A tryptophan in a loop, with methionines and charged residues nearby, marks this site on an AbrB/MazE/SpoVT family DNA-binding domain-containing protein. The binder is a nanobody, numbered sequentially rather than by an antibody scheme.

Target: MPLTEEVTFKACLQKGNRVQVPKAVRWRFRLESNQVLRVMVCPVDVRMSWETFYGRMDKSGRITIPKLTLSLLQNRARQQTLTGAAMEVTLEPT

Starting nanobody: DVQLQESGGGLVQAGGSLRLSCAASGSNAFSRAAGWWRQAPGKEREFVARILRRRYTYLADSVKGRFTISIDSAENTLALQMNRLKPEDTAVYYCFAYQNTNYWGQGTQVTVSS

Predicted starting complex, target first:
Amino acid sequence: MPLTEEVTFKACLQKGNRVQVPKAVRWRFRLESNQVLRVMVCPVDVRMSWETFYGRMDKSGRITIPKLTLSLLQNRARQQTLTGAAMEVTLEPT
Amino acid sequence: DVQLQESGGGLVQAGGSLRLSCAASGSNAFSRAAGWWRQAPGKEREFVARILRRRYTYLADSVKGRFTISIDSAENTLALQMNRLKPEDTAVYYCFAYQNTNYWGQGTQVTVSS
């Protein structure tokens, strides 16, 4: 189902640059695998800094953050990696 | 492009209140993310508060319970209500908005005297 409103959740950045969309969110909004989502992300513990990308949710409910997007966030955070960091993730209506 | 202009700064005694406003030139300027940063003399800019999707607020620990961030959609303004002000709140306060990039205002001075 296309999103009709935004939803925000926290997720840890996993290896392979993935974030897990919670089962409750996927069920509430009837999100489907391979659905294109507009994603806005911000590392929780760093200076408030956002990046936006379009991503597809895989069969396990994960979205991969593009390498360029992560590089911009890591540079602003002055971090060599954000793996394991808490991310604030917002899915926006398109 | 988004143009941002802050107002409402000034001199206030400790314990007092001020309300900052930020006017935007675009009607959707605050639709994604918007907020306030501040910079005291000789210090780096410090995050104060942000509002996400006109709804979800997050405030720095140093201002929680004292400051409130809001948007007046009818007037297309972002506001920061600052209560129980302390001398350490003295700074230039900057409005920002995120769309495809960050947009910044010129800043407004807030001075809190003992």
């Amino acid at each position: 189902m296309p999103l009709t409103e935004e939803v925000t959740f926290k997720a840890c950045l996993q290896k392979g640059n993935r974030v897990q969309v919670p089962k409750a969110v996927r069920w509430r909004f009837r999100l489907e695998s391979n659905q294109v989502l507009r994603v806005m992300v911000c590392p929780v513990d760093v200076r408030m800094s956002w990046e936006t990308f379009y991503g597809r949710m895989d069969k396990s409910g994960r979205i991969t953050i593009p390498k360029l997007t992560l590089s911009l966030l890591q540079n602003r955070a002055r971090q060599q990696t954000l793996t394991g960091a808490a991310m604030e993730v917002t899915l926006e209506p398109t | 492009d988004v143009q941002l202009q802050e107002s409402g700064g000034g001199l206030v005694q400790a314990g007092g209140s001020l309300r900052l406003s930020c006017a935007a030139s675009g009607s959707n300027a605050f639709s994604r993310a918007a907020g306030w940063w501040r910079q005291a003399p000789g210090k780096e800019r410090e995050f104060v508060a942000r509002i996400l999707r006109r709804r979800y607020t997050y405030l720095a620990d140093s201002v929680k319970g004292r400051f409130t961030i809001s948007i007046d959609s009818a007037e297309n303004t972002l506001a920061l209500q600052m209560n129980r002000l302390k001398p350490e709140d003295t700074a230039v306060y900057y409005c920002f908005a995120y769309q495809n990039t960050n947009y910044w205002g010129q800043g407004t001075q807030v001075t809190v005297s003992s």

Every structure and binding effect here is computed, not measured. Each mutant is built on and compared with the template, the best design so far, and swaps are always in the nanobody.

## Mutant 1

What does R53H, in CDR2, do to binding?

Result: Predicted affinity is much higher, and the mutant becomes the template. The arginine formed salt bridges with target E6 and E92. Histidine lies against both, hydrogen-bonds to E92 and also touches target T90, while binder L52 and R45 gain contacts with target T8 and M48. A compact ring may fit this pose well enough to outweigh the lost charge pairs.

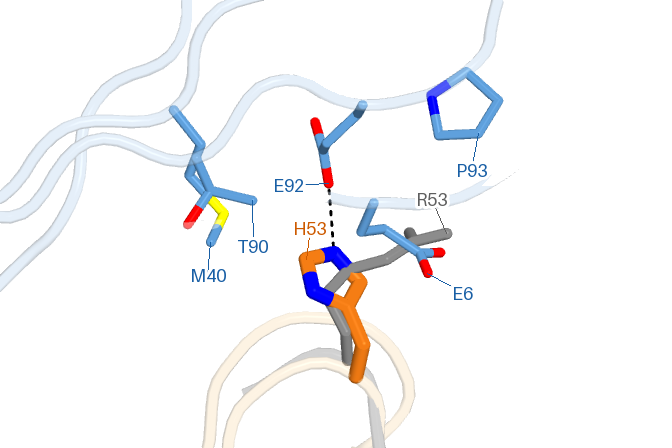
R53H near target E6, T90 and E92, with the old side chain gray, the new one orange and target residues blue. Dashes in these pictures mark polar contacts in a single prediction; the text follows the consensus of the predictions, so the two can differ.

## Mutant 2

How do R32Q, R50W, F96L and Y98F, spread over all three CDRs, fare together?

Result: The mutant underperforms badly in silico and has no reliable placement on the target. The swaps remove salt bridges from binder R32 to target E92 and binder R50 to target E88, the F96 ring that meets target W50, and the hydroxyl of Y98, a residue hydrogen-bonded to target T52. Any of these losses could matter.

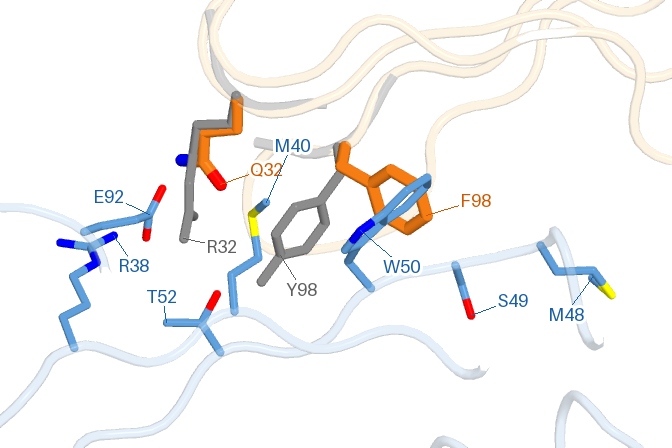
Y98F and R32Q, laid onto the template's pose, near target R38, W50, T52 and E92.

## Mutant 3

What follows from A33V in CDR1, with R54S and Y56S in CDR2?

Result: This mutant is predicted to bind better and is the new template. Alanine touched target W50, whereas valine also reaches M40, plausibly filling a hydrophobic gap. Binder R54 had no steady partner, but serine hydrogen-bonds to target E6, including through the backbone. Position 56 loses only a glancing contact. The pose shifts too, and no single swap can take the credit.

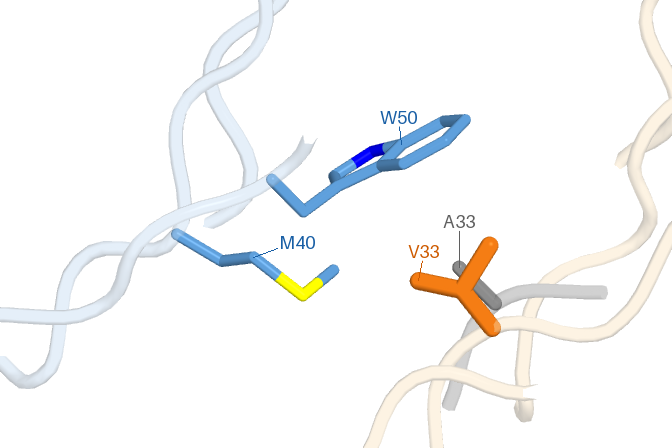
A33V beside target M40 and W50.

## Mutant 4

Does R50Y, in CDR2, help or hurt?

Result: It is expected to hurt greatly. Arginine lay against target W50 and paired with E88. Tyrosine keeps the W50 contact and hydrogen-bonds to target R47 and E88, but cannot form a salt bridge. Binder E44 also loses its bridge to target R78. Neutral hydrogen bonds appear to be a poor substitute for these charge pairs.

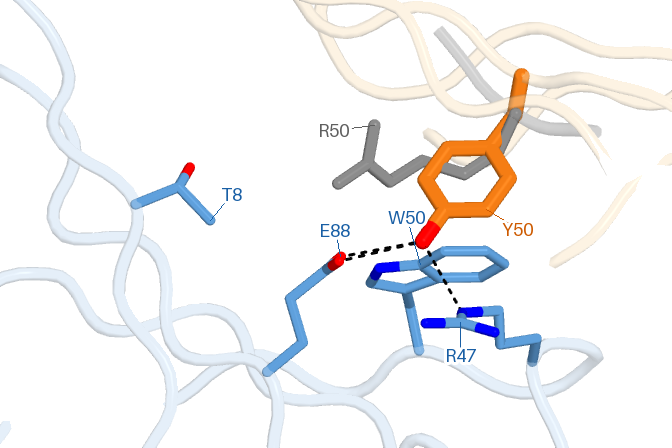
R50Y among target R47, W50 and E88.

## Mutant 5

What happens with F96V, in CDR3?

Result: The mutant is predicted to bind far more weakly. Phenylalanine rested on target W50, while the shorter valine meets M48 instead. The pose moves, separating binder Y98 from target E51 and binder E44 from target R78. Hydrophobicity alone seems insufficient here without the ring's reach.

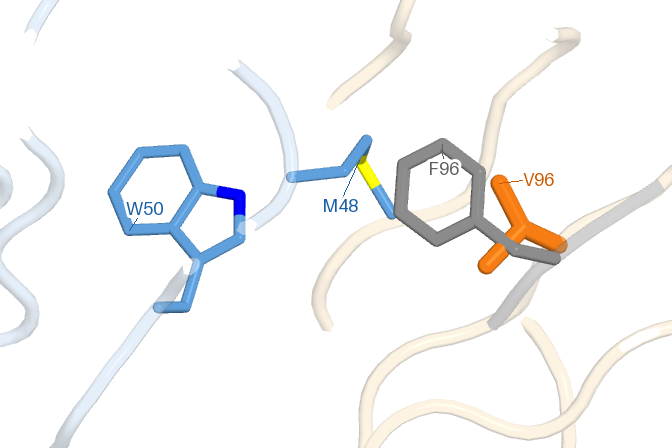
F96V near target M48 and W50.

## Mutant 6

How does Y98R, also in CDR3, compare?

Result: Predicted affinity is far lower, and the docking becomes uncertain. Tyrosine lay across target M40, W50 and E51 and hydrogen-bonded to T52, including its backbone. Arginine can donate hydrogen bonds, but a flexible, charged chain probably cannot replace the ring on this partly nonpolar surface.

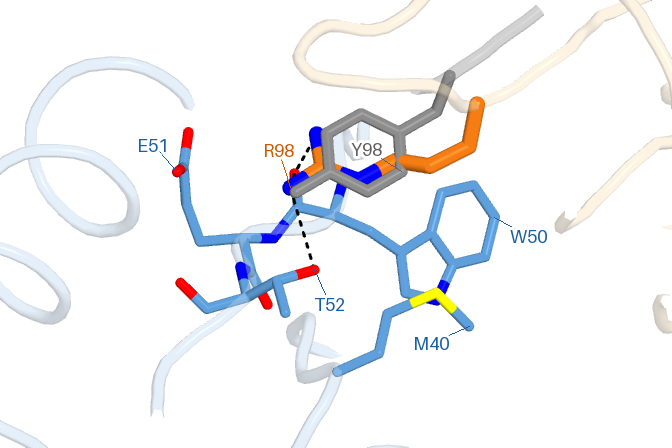
Y98R beside target M40, W50, E51 and T52.

## Mutant 7

What comes of V33A in CDR1, with L52R and Y58K in CDR2?

Result: They are expected to hurt severely, and no dependable complex emerges. Position 33 shrinks back to alanine, while positive charges replace the leucine against target T8 and the tyrosine that touched target V44 and M48 and hydrogen-bonded to D45. Lost nonpolar contact is a possible cause, though the swaps cannot be separated.

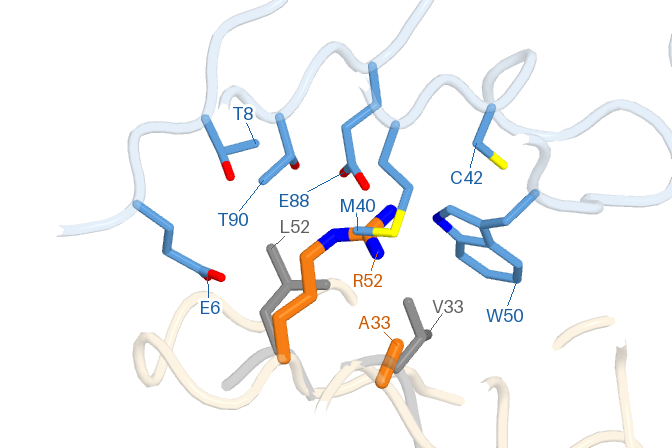
L52R and V33A, laid onto the template's pose, near target T8, M40 and W50.

## Mutant 8

How do R50Y and H53Y in CDR2 combine with Y98K in CDR3?

Result: The mutant is predicted to bind much worse, with its placement unresolved. R50Y was already costly alone, and Y98K, like Y98R, puts a charge where a ring met target M40 and W50. Binder H53 only grazes target E6 in this template, and the effect of replacing it is hidden.

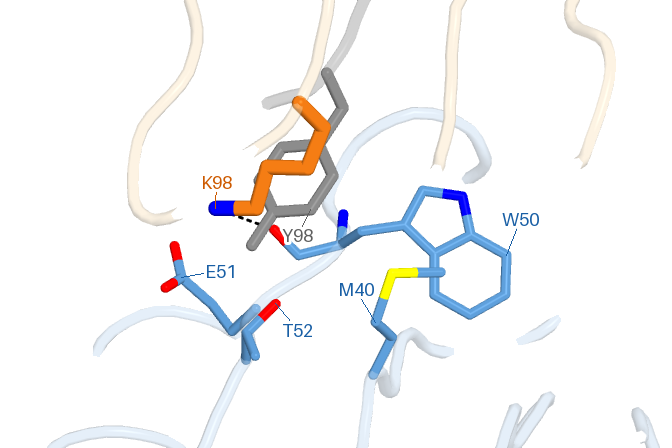
Y98K beside target M40, W50, E51 and T52.

## Mutant 9

What is the effect of Y58N alone, in CDR2?

Result: Predicted affinity is about the same, so the template stays. Asparagine gives up the tyrosine's contacts with target V44 and D45 and only brushes M48 and E88. Meanwhile, binder F47 gains a backbone hydrogen bond to target V46. Either that compensates or the tyrosine contributed little.

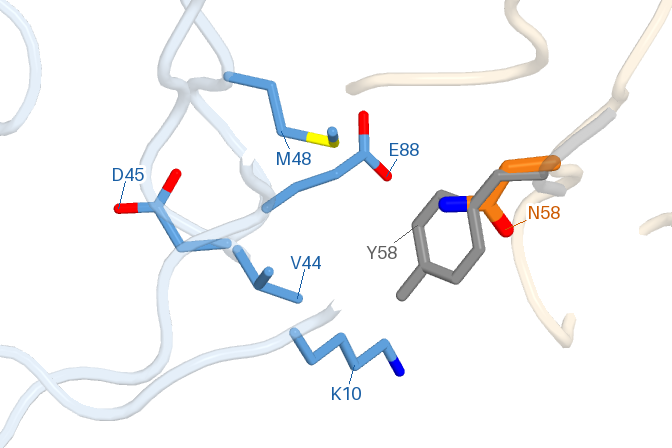
Y58N near target V44, D45, M48 and E88.

## Mutant 10

What do V33T, R50I and Y98H, one in each CDR, achieve?

Result: The mutant underperforms heavily in silico, without a trustworthy pose. Threonine brings a hydroxyl to the nonpolar contact with target M40 and W50, isoleucine cannot pair with target E88, and histidine is shorter than the tyrosine that reached target T52. Their separate costs are unknown.

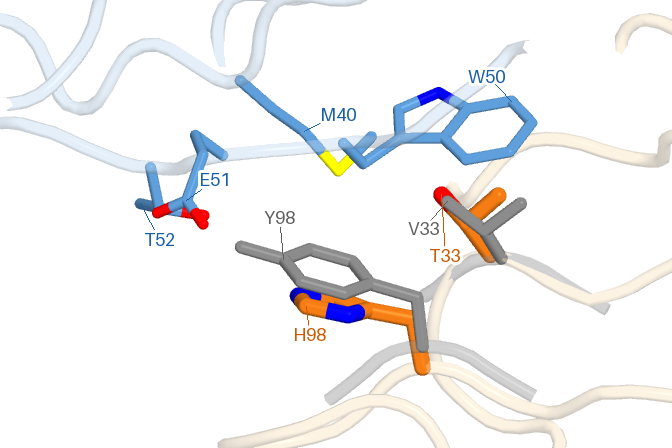
Y98H and V33T, laid onto the template's pose, near target M40, W50 and T52.

## Mutant 11

How do L52M, H53Y and S54D in CDR2 fare with N100Q in CDR3?

Result: Predicted affinity is much lower, and the binding mode is unclear. Binder L52 touched target T8, H53 skimmed target E6, and N100 had no lasting partner. One suspect is S54D, which sets a negative charge where serine hydrogen-bonded to the acidic E6.

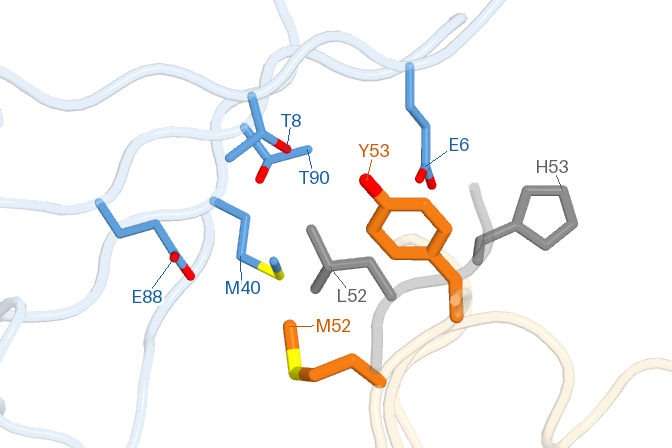
L52M and H53Y near target E6, T8 and T90.

## Mutant 12

What does V33K, in CDR1, do by itself?

Result: It is expected to hurt sharply, leaving no credible docking. Valine sat against target M40 and W50. Lysine is long and charged, and probably finds neither room nor a counter-charge between these hydrophobic side chains.

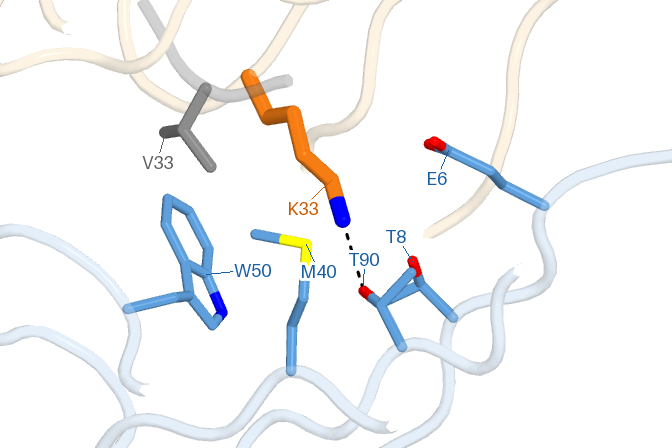
V33K near target M40 and W50.

## Mutant 13

What follows from R32G in CDR1, with R50K, H53Y and Y58V in CDR2?

Result: The mutant is predicted to bind far more weakly and cannot be placed reliably. Glycine removes the side chain that paired with target E92. Lysine keeps the charge at 50 but lacks arginine's flat end, which may suit target W50. With two further swaps present, neither explanation is isolated.

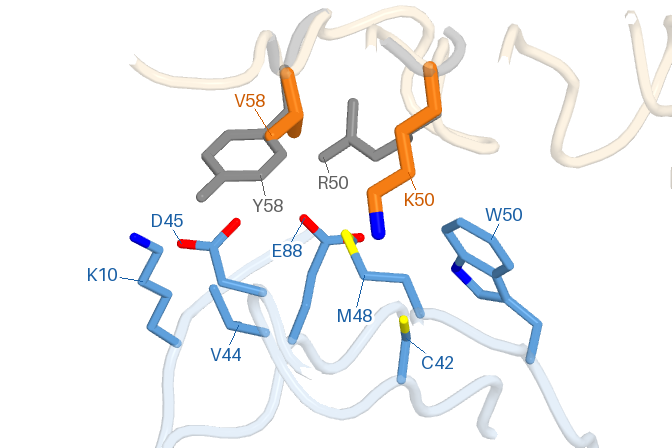
R50K and Y58V, laid onto the template's pose, near target D45, M48, W50 and E88.

## Mutant 14

How does V33A in CDR1 fare with H53R and Y58F in CDR2?

Result: This mutant is predicted to bind worse. Alanine keeps target W50 but loses M40. Arginine, like the histidine, only skims target E6. Phenylalanine leaves target V44, D45 and M48 for a faint touch on K10. Since Y58N shed similar contacts at no evident cost, V33A is a plausible contributor.

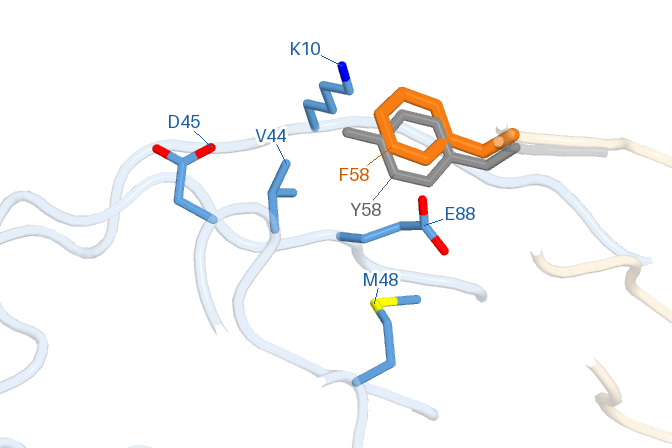
Y58F near target K10, V44, D45 and M48.

## Mutant 15

What happens when H53I, S54R and Y58N all change CDR2?

Result: Predicted affinity is far lower. Isoleucine settles against target E6, but arginine loses the serine's hydrogen bonds to it, and asparagine has no steady partner. Y58N was neutral alone, which points toward the other swaps, perhaps especially S54R.

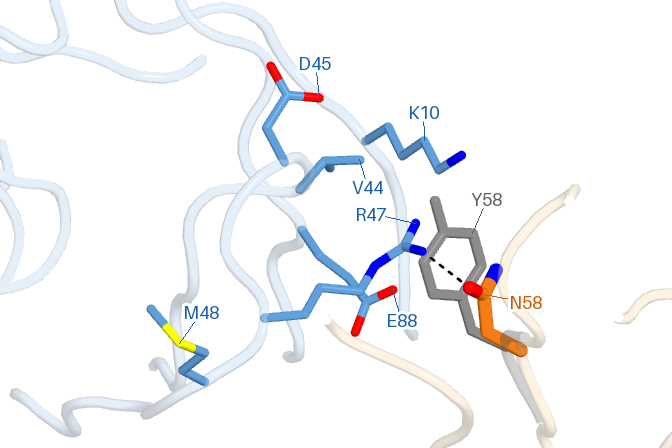
Y58N near target V44, D45, M48 and E88.

## Mutant 16

What do H53R and Y58L in CDR2 do alongside N100D and T101G in CDR3?

Result: The mutant outperforms the template in silico and replaces it. Position 53 still only grazes target E6. Leucine trades the tyrosine's contacts for light touches on target M48 and E88, and positions 100 and 101 have no steady partner before or after. The contacts do not explain the gain.

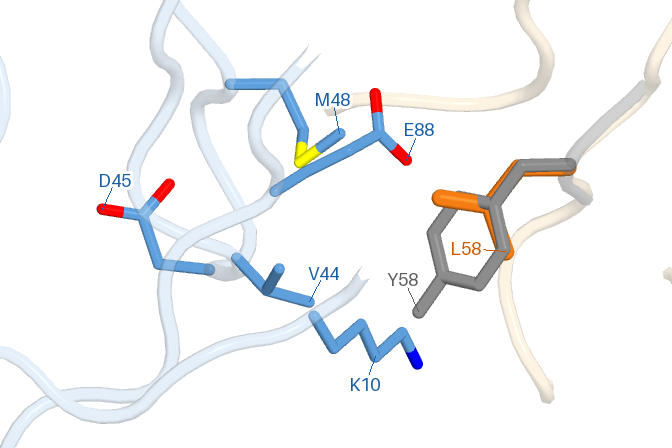
Y58L near target V44, D45, M48 and E88.

## Mutant 17

Does L58I, in CDR2, make a difference?

Result: It is predicted to bind more weakly. Leucine brushed target M48 and E88, while isoleucine brushes R47 and E88. Binder N102 gains contacts with target S49 and W50, yet these do not rescue the mutant. Branching nearer the backbone may fit less well, but such faint contacts offer little evidence.

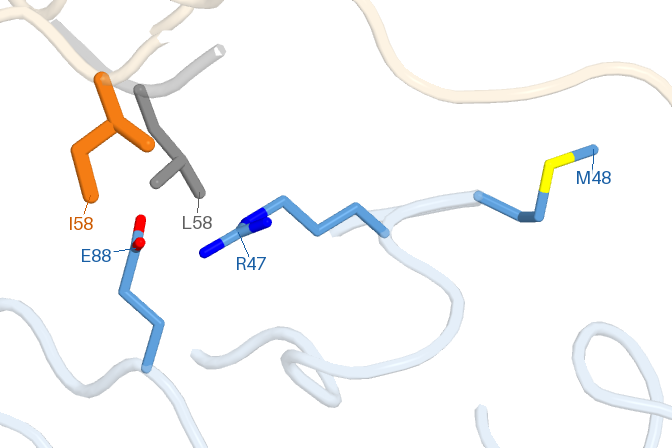
L58I near target R47, M48 and E88.

## Mutant 18

How do R32L, R50Y, S54N and Y98L, across all three CDRs, compare?

Result: The mutant is predicted to bind much worse, and its pose is uncertain. It removes the charges that paired with target E92 and E88, alters the serine at target E6, and takes the ring away from target M40 and W50. R50Y hurt alone, so the other swaps cannot be judged individually.

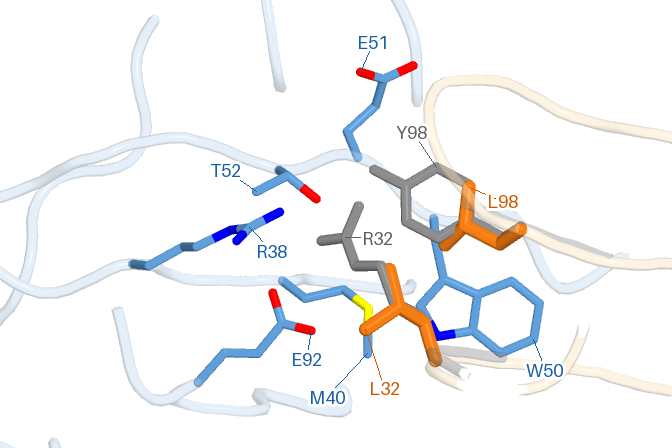
Y98L and R32L, laid onto the template's pose, near target R38, W50, T52 and E92.

## Mutant 19

What is the effect of R32K, in CDR1?

Result: Predicted affinity is lower. Lysine keeps the hydrogen bond to target T52 and the salt bridge with E92, and even avoids arginine's close approach to the like-charged target R38. These contacts do not account for the loss, though arginine's broader end may offer better bonding geometry.

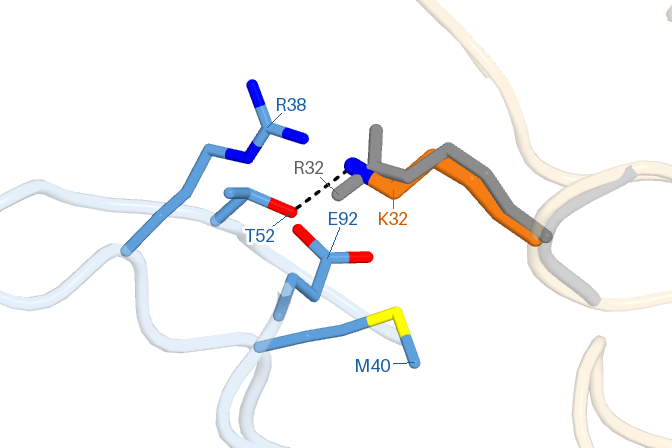
R32K near target R38, T52 and E92.

## What the target asks of a binder

The best design overall is mutant 16, which has a confidently modelled interface and is predicted to bind far better than the start. It carries A33V, R54S, Y56S, Y58L, N100D and T101G, with position 53 back to arginine.

Final nanobody: DVQLQESGGGLVQAGGSLRLSCAASGSNAFSRVAGWWRQAPGKEREFVARILRSRSTLLADSVKGRFTISIDSAENTLALQMNRLKPEDTAVYYCFAYQDGNYWGQGTQVTVSS

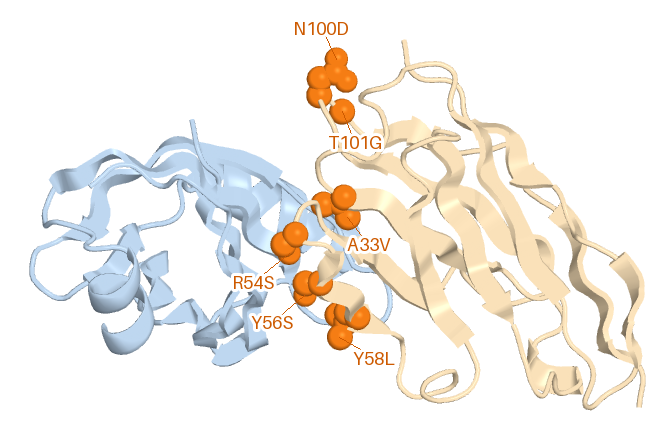
The final complex, with the target pale blue, the nanobody pale orange and side chains that differ from the start as orange spheres.

The predictions favor enclosing target W50 and M40 with aromatic and compact nonpolar side chains: phenylalanine at binder 96, valine at 33, and tyrosine at 98, which also hydrogen-bonds to target T52. Framework W37 and F47 extend this surface to target M48, and binder L52 covers target T8.

Around that core, they favor arginines at binder 50 and 32, paired with target E88 and E92, while framework E44 bridges to target R47 and R78. Serine at binder 54 appears to suit target E6, although it was never changed alone. Positions 53 and 58 are more flexible in what they accept: the preference at 53 seems to depend on its surroundings, and 58 tolerates asparagine but favors leucine over isoleucine.

The predictions argue against long positive side chains at binder 33 or 98, shrinking the ring at 96 to valine, trading the charge at 50 for tyrosine, and treating lysine as equivalent to arginine at 32.